The target was a EutP/PduV family microcompartment system protein from Thermodesulfobacteriota. Its binding site centred on a hydrophobic, proline-rich stretch of loop and helix, flanked by more polar helices.

Target sequence: MKKTMLIGETRAGKSSLIRALSGEEFHSHRAMAVEYFGDFINTPGEFLENSRYYHALITSSADCDTLIMVQDATRNTSLFPPLFAPIFNRPVVGVISKMDAPNANAERAELFLRNAGARTIVPTSAKDGTGIDVLRDMLD

Starting nanobody: EVQLVESGGGLVQPGRSLTLSCAASGFRQMRGPTGWYRQAPGKQRELVAAIQPNLEKKADSVKGRFTISRDNAKNSIYLQMNSLRPEDTALYYCAANNVRHPEIYWGQGTQVTVSS

This is the structural model for those sequences.
């Protein structure tokens, strides 16, 4: 499986996505730390939320084969700035999380991810399994 | 001080071509990702094409018709737009993300109108 780094806002569902993809228990044990779990690199939401930490995201991305940008489907805003995905010089997959939520809006979340520069976008729910097999196949 | 200045917009007939230009001034060579966004009336702004030395990104709706390029000597990026359609009518913005000082720089925009 490709070494995969996850970037996303705090509470966007990165840990839940890792659990769904791996089939194993994963719990973040960290304040403000990059965490390695199997083939996954989990980054703190704070590294996206404060641009002064973008260098840590860029540095950590050297350890991965693929990036996942996680956008919560229930958010009406996005923290991914324009032209964010091209910063990393790695393939980027956009993942829409929380598609099971009644207020999920896939079209809005997709636009956010596309405007940040992601081309491949997968709607998912770690809760009901939507899109998890598709995403796992891309990471193989 | 960084400024981005777009040019090349105008009124054109469907099926024709335009080249948009974006000149950067007030700083040395741009070091980060650059690209073109557009905003049609009543729509949200969307990415049209982006360039970084290793990667090129395009919106699906314009893929294959629009080509982004960069001229580092002139500190400029270009958008070649072919086979224009009425739905390409929008205000087109140049953007740059400076990774040394992470800020988004925007131009004022240049209007492209595709109409019979």
């Amino acid at each position: 499986m490709k070494k995969t780094m996850l970037i996303g806002e705090t509470r966007a569902g990165k840990s839940s996505l890792i659990r769904a993809l791996s089939g194993e228990e994963f719990h973040s044990h960290r304040a403000m730390a990059v965490e390695y779990f199997g083939d996954f690199i989990n980054t703190p939401g704070e590294f996206l939320e404060n641009s002064r930490y973008y260098h840590a995201l860029i540095t950590s991305s050297a350890d991965c084969d693929t990036l996942i940008m996680v956008q919560d489907a229930t958010r009406n805003t996005s923290l991914f700035p324009p032209l964010f995905a091209p910063i990393f010089n790695r393939p980027v997959v956009g993942v829409i999380s929380k598609m099971d939520a009644p207020n999920a809006n896939a079209e809005r979340a997709e636009l956010f991810l596309r405007n940040a520069g992601a081309r491949t976008i997968v709607p998912t729910s770690a809760k009901d399994g939507t899109g998890i097999d598709v995403l796992r196949d891309m990471l193989d | 001080e960084v400024q981005l200045v777009e040019s090349g917009g105008g009124l054109v007939q469907p099926g024709r071509s335009l080249t948009l230009s974006c000149a950067a001034s007030g700083f040395r060579q741009m070091r980060g990702p650059t690209g073109w966004y557009r905003q049609a009336p009543g729509k949200q702004r969307e990415l049209v094409a982006a360039i970084q030395p290793n990667l090129e990104k395009k919106a699906d709706s314009v893929k294959g018709r629009f080509t982004i390029s960069r001229d580092n000597a002139k500190n400029s990026i270009y958008l070649q737009m072919n086979s224009l359609r009425p739905e390409d009518t929008a205000l087109y913005y140049c953007a740059a993300n400076n990774v040394r000082h992470p800020e988004i720089y925007w131009g004022q925009g240049t209007q492209v109108t595709v109409s019979s």

All structures and outcomes here were computed, not measured, and may be mistaken. Numbering is sequential along each chain, not by an antibody scheme.

Initially, the nanobody's framework residues Tyr37 and Trp106 lay against target Pro82, and Tyr37 hydrogen-bonded to target Leu83 and Asn115. CDR1 and CDR3 met at target Ile87.

The first mutant combined Pro33→Ala in CDR1 with Gln52→Phe and Asn54→Phe in CDR2. Pro33 had rested on target Pro86 and Ile87, Gln52 had grazed those and Asn89, and Asn54 had no steady partner. The mutant was far less likely to bind, by the model, and was dropped. It could not be placed reliably; losing the rigid proline or crowding the site with aromatic rings may have been responsible.

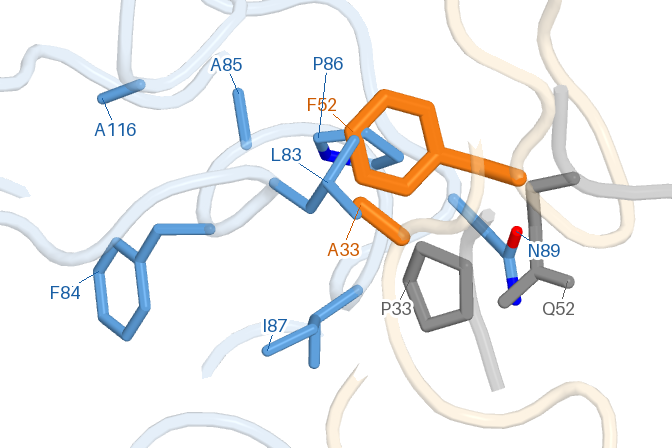
Gln52→Phe and Pro33→Ala are overlaid on the earlier pose near target Pro86, Ile87 and Asn89, with old side chains gray, new ones orange and target residues blue. Throughout, dashed lines are the polar contacts of just the one model drawn; the text follows the consensus of the predictions, so the two can differ.

Next, Thr34→Trp and Asn54→His replaced a CDR1 threonine that brushed target Leu83 and the unengaged CDR2 asparagine. Predicted affinity fell sharply against the start. No dependable pose emerged, though tryptophan may have been too bulky here.

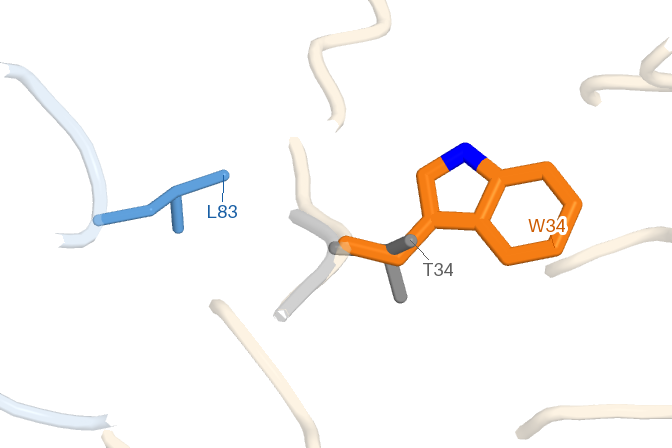
Thr34→Trp is overlaid on the earlier pose beside target Leu83.

Lys57→Asn and Lys58→Tyr removed two CDR2 lysines with no lasting target contact. The pair was expected to hurt badly, so the starting design stayed. The binder's placement became uncertain, which the old contacts did not explain.

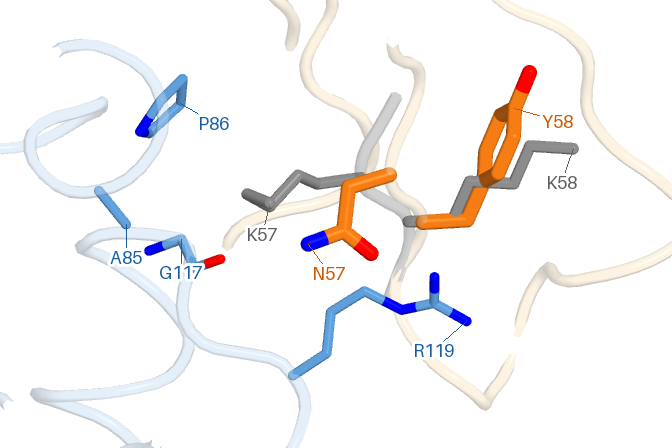
Lys57→Asn and Lys58→Tyr are overlaid on the earlier pose near target Pro86 and Arg119.

In CDR3, Val99→Leu, His101→Thr and Ile104→Gly came together. Val99 had touched target Ile87, His101 nothing consistently, and Ile104 target Pro81 and Pro82. This mutant was predicted to bind more tightly and became the best design so far. Leu99 kept Ile87, while Thr101 and Gly104 skimmed target Ser51 and Pro82, respectively. The pose shifted: binder Pro33 traded target Pro86 for Leu83, and framework Gln44 reached target Glu107 and Glu110. Removing bulk at 104 may have let the binder resettle, but no mutation was tested alone.

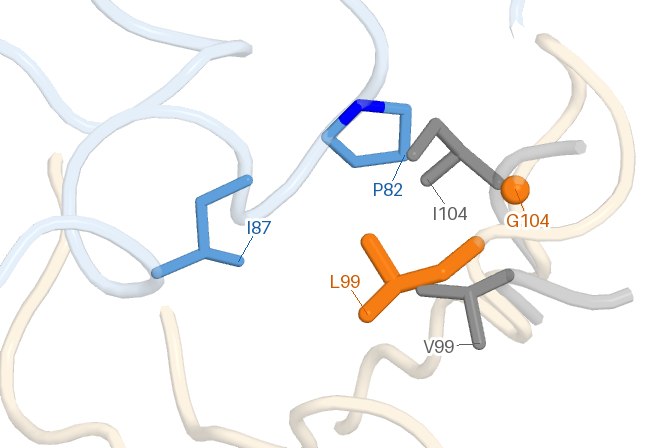
Val99→Leu and Ile104→Gly appear by target Ile87 and Pro82, with the old binder overlaid on the new pose.

Leu55→Arg and Asn97→Leu followed. In CDR2, Leu55 had just reached target Asn89; in CDR3, Asn97 had lain on target Leu83 and hydrogen-bonded to the Pro82 backbone. Predicted affinity rose, and both were kept. Arg55 hydrogen-bonded to Asn89, and Leu97 nestled against target Pro81 and Leu83. Each plausibly matched its surroundings, polar at the rim and greasy at the centre.

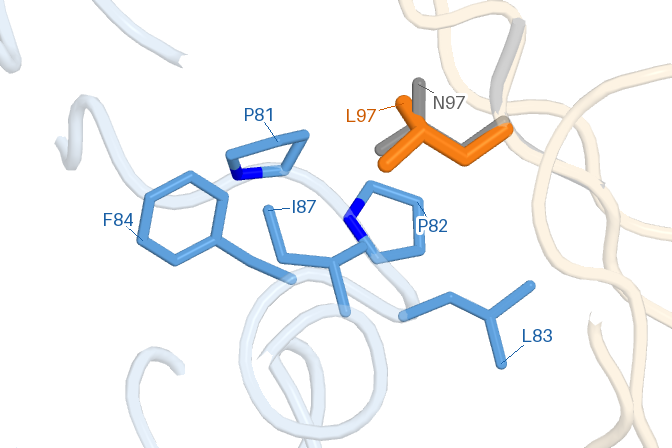
Asn97→Leu is shown beside target Pro81, Pro82 and Leu83.

Lys57→Ile and Leu97→Tyr replaced that leucine and a lysine that by now hydrogen-bonded to the target backbone at Pro86 and Phe88. They were predicted to destabilize the complex greatly and were discarded. Ile57 still touched Pro86 but lost the hydrogen bonds, and Tyr97 exchanged target Leu83 for Tyr54. Either loss could have mattered.

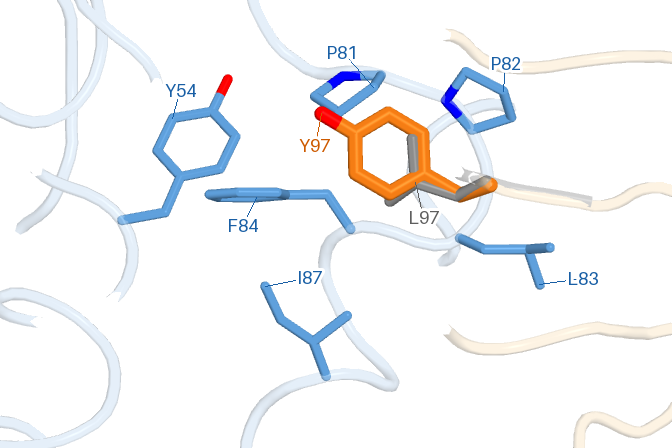
Leu97→Tyr is shown among target Tyr54, Pro81 and Leu83.

Gln52→Ile and Pro102→Gly altered a glutamine lightly touching target Pro86 and Ile87 and a CDR3 proline resting on target Ser51 and Tyr54. Together they were expected to help, and they joined the best design so far. Ile52 sat firmly against Pro86 and Ile87. Gly102 made only faint contacts, but the binder's Thr101 backbone gained a hydrogen bond to Ser51, and Arg55 gained one to the Pro86 backbone. Better hydrophobic packing, a more pliable CDR3 or both might account for this.

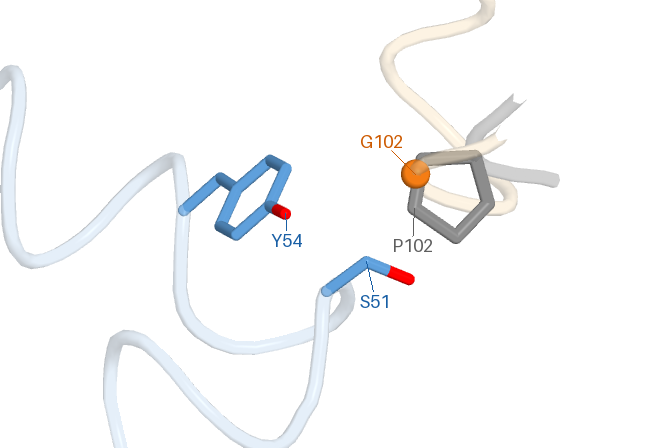
Pro102→Gly is shown near target Ser51 and Tyr54.

The next mutant carried Arg55→Gln, Leu97→Lys and Gly102→Val. Arg55 had hydrogen-bonded to the target backbone at Pro86 and Ile87, Leu97 had covered target Pro81 and Leu83, and Gly102 had grazed target Ser51, Tyr54 and Pro81. It was predicted to bind much more weakly and was set aside. Gln55 bonded only to target Asn89, Lys97 lost Leu83, and Val102 pressed on Ser51 and Tyr54 while CDR3's backbone bonds to Ser51 vanished. Placing a charge in the hydrophobic patch was one plausible cost among several.

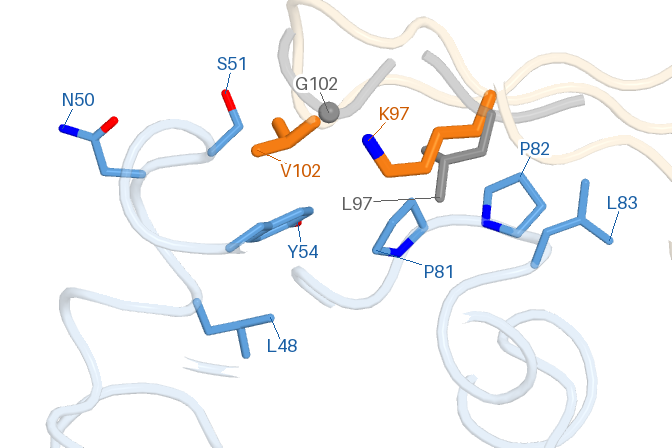
Leu97→Lys and Gly102→Val appear with target Ser51, Tyr54, Pro81 and Leu83.

Pro33→Val was paired with Lys57→Asn. Pro33 had contacted target Leu83 and Ile87, and Lys57 target Pro86 and the Phe88 backbone. Predicted affinity hardly moved, and neither was kept. Val33 held the same partners, while Asn57 swapped the Phe88 hydrogen bond for one to target Arg119, perhaps an even trade.

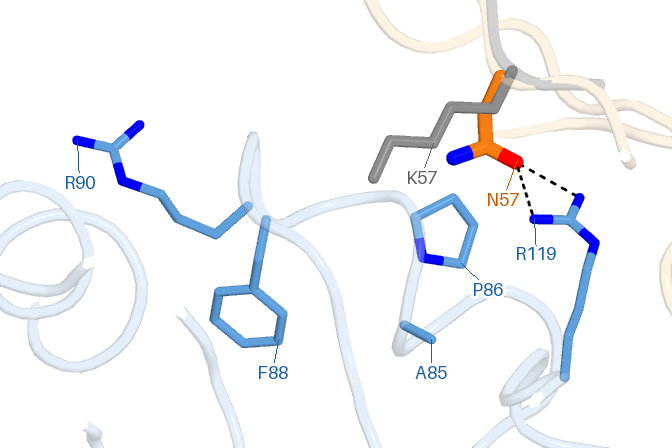
Lys57→Asn is shown near target Pro86, Phe88 and Arg119.

Lys57→Asn was then tried with Thr34→Met, where threonine had only skimmed target Leu83. This mutant was about as likely to bind, by the model, and was not adopted. Asn57 again reached target Arg119, and binder Ile52 slipped off target Ile87. Met34 remained marginal, suggesting that its extra length added little.

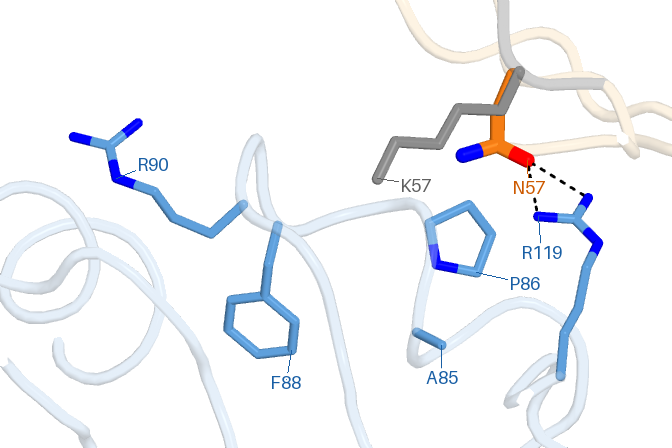
Lys57→Asn appears with target Pro86, Phe88, Arg90 and Arg119.

Ile52→Arg and Lys58→Tyr changed the isoleucine on target Pro86 and Ile87 and a lysine without a steady partner. They were expected neither to help nor to hurt, and were left out. Arg52 preserved the packing and hydrogen-bonded to target Asn89, but binder Arg55 lost its contacts, possibly cancelling the gain. Tyr58 stayed unengaged.

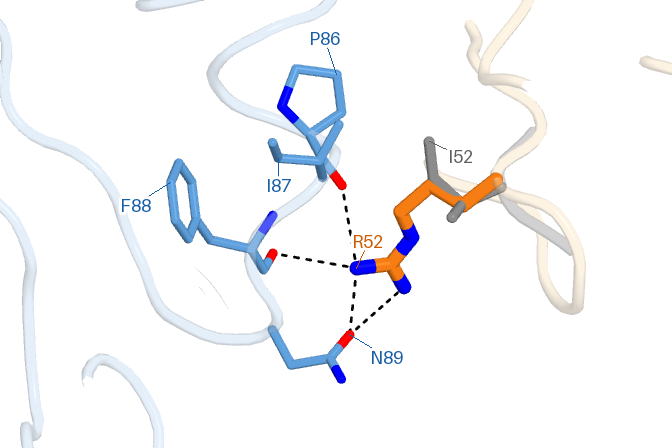
Ile52→Arg is shown by target Pro86, Ile87 and Asn89.

Thr34→Met, at the fringe of target Leu83, returned with Arg100→Asp in CDR3, where the backbone had hydrogen-bonded to target Ser51. Predicted affinity stayed level, leaving the best design so far in place. Some CDR2 contacts lapsed, but the Ser51 bond survived the charge reversal, presumably because it did not use the binder's side chain.

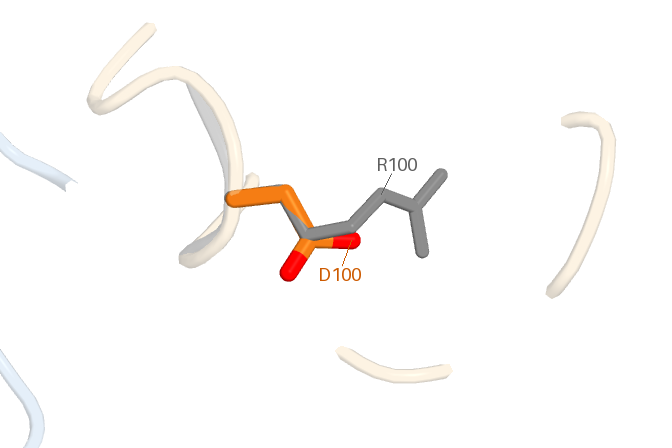
Arg100→Asp is shown with no target residue close enough to draw.

Ala59→Asp and Ala95→Val enlarged a CDR2 alanine grazing target Arg119 and a CDR3 alanine on target Leu83. The complex was predicted to be about equally stable, so both alanines stayed. Val95 added target Pro82, while Asp59 brushed target Pro86 and binder Lys57 lost its packing there. These small changes may have balanced.

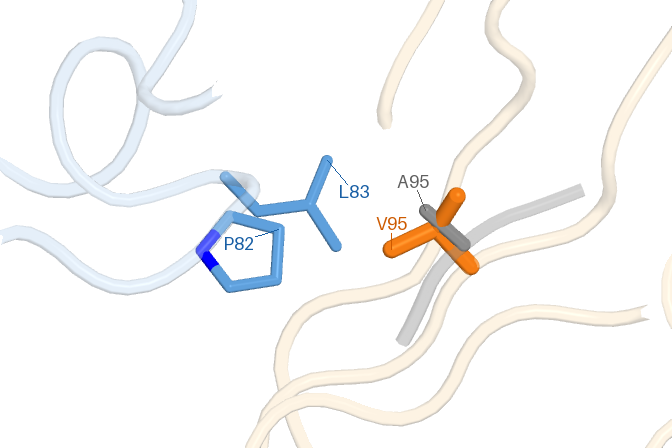
Ala95→Val is shown beside target Pro82 and Leu83.

Lys57→Leu and Leu97→Tyr replaced the lysine on target Pro86 and Phe88 and the leucine on target Pro81 and Leu83. Predicted affinity fell steeply, and the pair was rejected. Leu57 kept only Pro86; Tyr97 again left Leu83, reaching target Tyr54, Phe84 and Ile87. Since Asn57 had given up the Phe88 bond without evident cost in this design, the bulky tyrosine seemed the likelier cause.

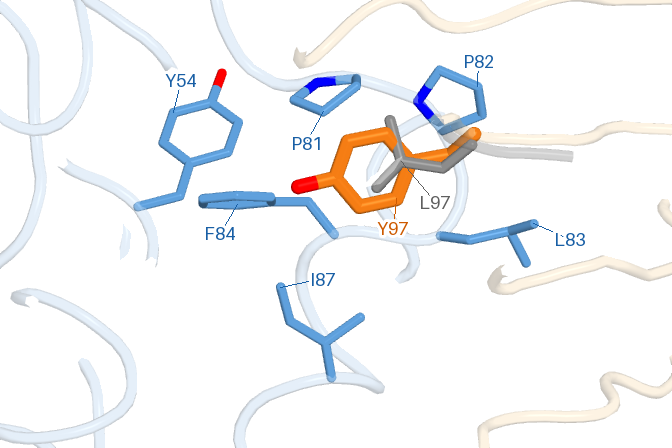
Leu97→Tyr appears among target Tyr54, Leu83, Phe84 and Ile87.

Arg55→Ser, Ala59→Ile and Thr101→Tyr came next. Arg55 had engaged target Pro86, Ile87 and Asn89, Ala59 had brushed target Arg119, and the Thr101 backbone had bonded to target Ser51. The mutant was predicted to bind about as tightly and was not retained. Tyr101 kept the backbone bond. Ser55 lost the arginine's hydrogen bonds, but new packing of Ile59 against Pro86 may have compensated.

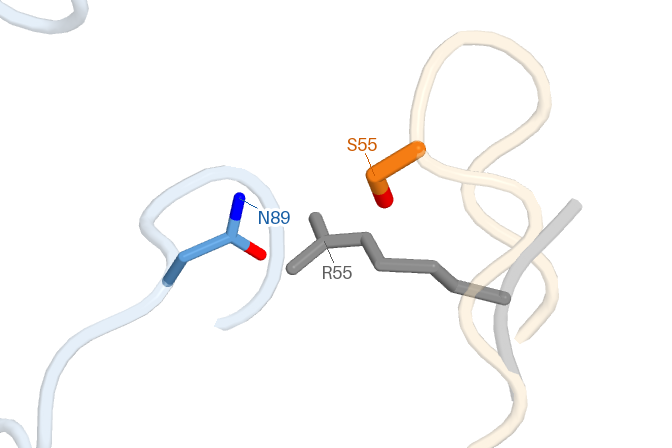
Arg55→Ser appears near target Asn89, with the old binder overlaid on the new pose.

Lys57→Phe and Ala59→Tyr put rings where lysine had met target Pro86 and Phe88 and alanine had skimmed target Arg119. With predicted affinity essentially unchanged, neither was carried forward. Phe57 lay on Pro86 and Tyr59 on Arg119, perhaps offsetting the hydrogen bonds lost from binder positions 55 and 57.

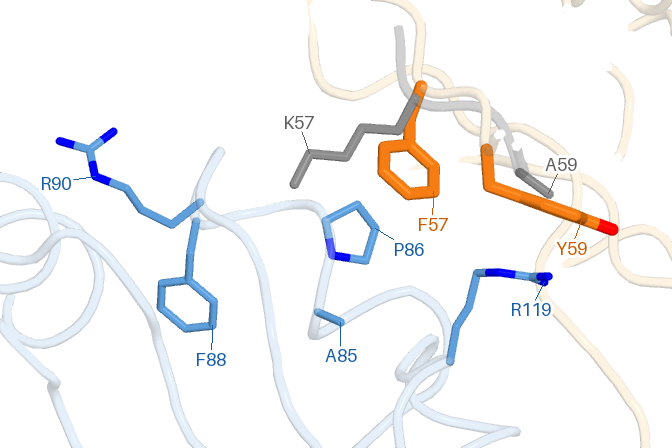
Lys57→Phe and Ala59→Tyr are shown near target Pro86, Phe88 and Arg119.

The best design overall carried Gln52→Ile, Leu55→Arg, Asn97→Leu, Val99→Leu, His101→Thr, Pro102→Gly and Ile104→Gly. It was predicted to bind far more tightly than the start, with a confidently modelled interface.

Final nanobody: EVQLVESGGGLVQPGRSLTLSCAASGFRQMRGPTGWYRQAPGKQRELVAAIIPNREKKADSVKGRFTISRDNAKNSIYLQMNSLRPEDTALYYCAALNLRTGEGYWGQGTQVTVSS

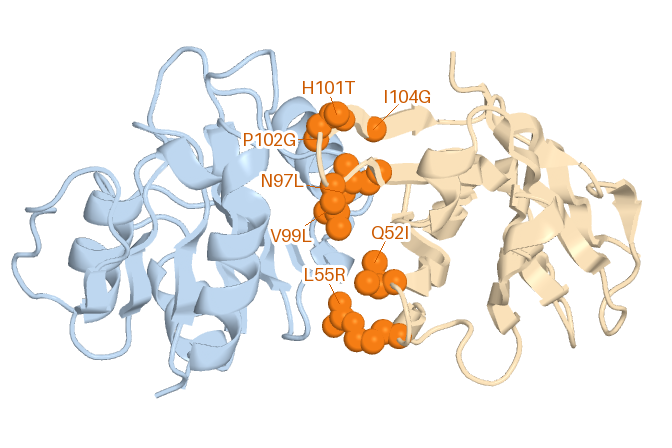
The whole final complex is shown with the target pale blue, the binder pale orange and side chains that differ from the start as orange spheres.

The predictions favored hydrophobic cover for target Pro81, Leu83, Pro86 and Ile87, supplied by binder Ile52, Leu97 and Leu99, with proline or valine at 33. Framework Tyr37 and Trp106 held the side toward target Asn115. Glycines at 102 and 104 accompanied predicted gains, and CDR3 met target Ser51 through its backbone, leaving side chains 100 and 101 room to vary. Binder Arg55 and Lys57 donated hydrogen bonds to the target backbone, but both proved replaceable in some combinations.

The predictions argued most against tyrosine or lysine at binder position 97: every such mutant lost that position's contact with target Leu83 and fared far worse. Large aromatics at 34 or 52 and valine at 102 were also suspect, although all these mutations were tested only alongside others.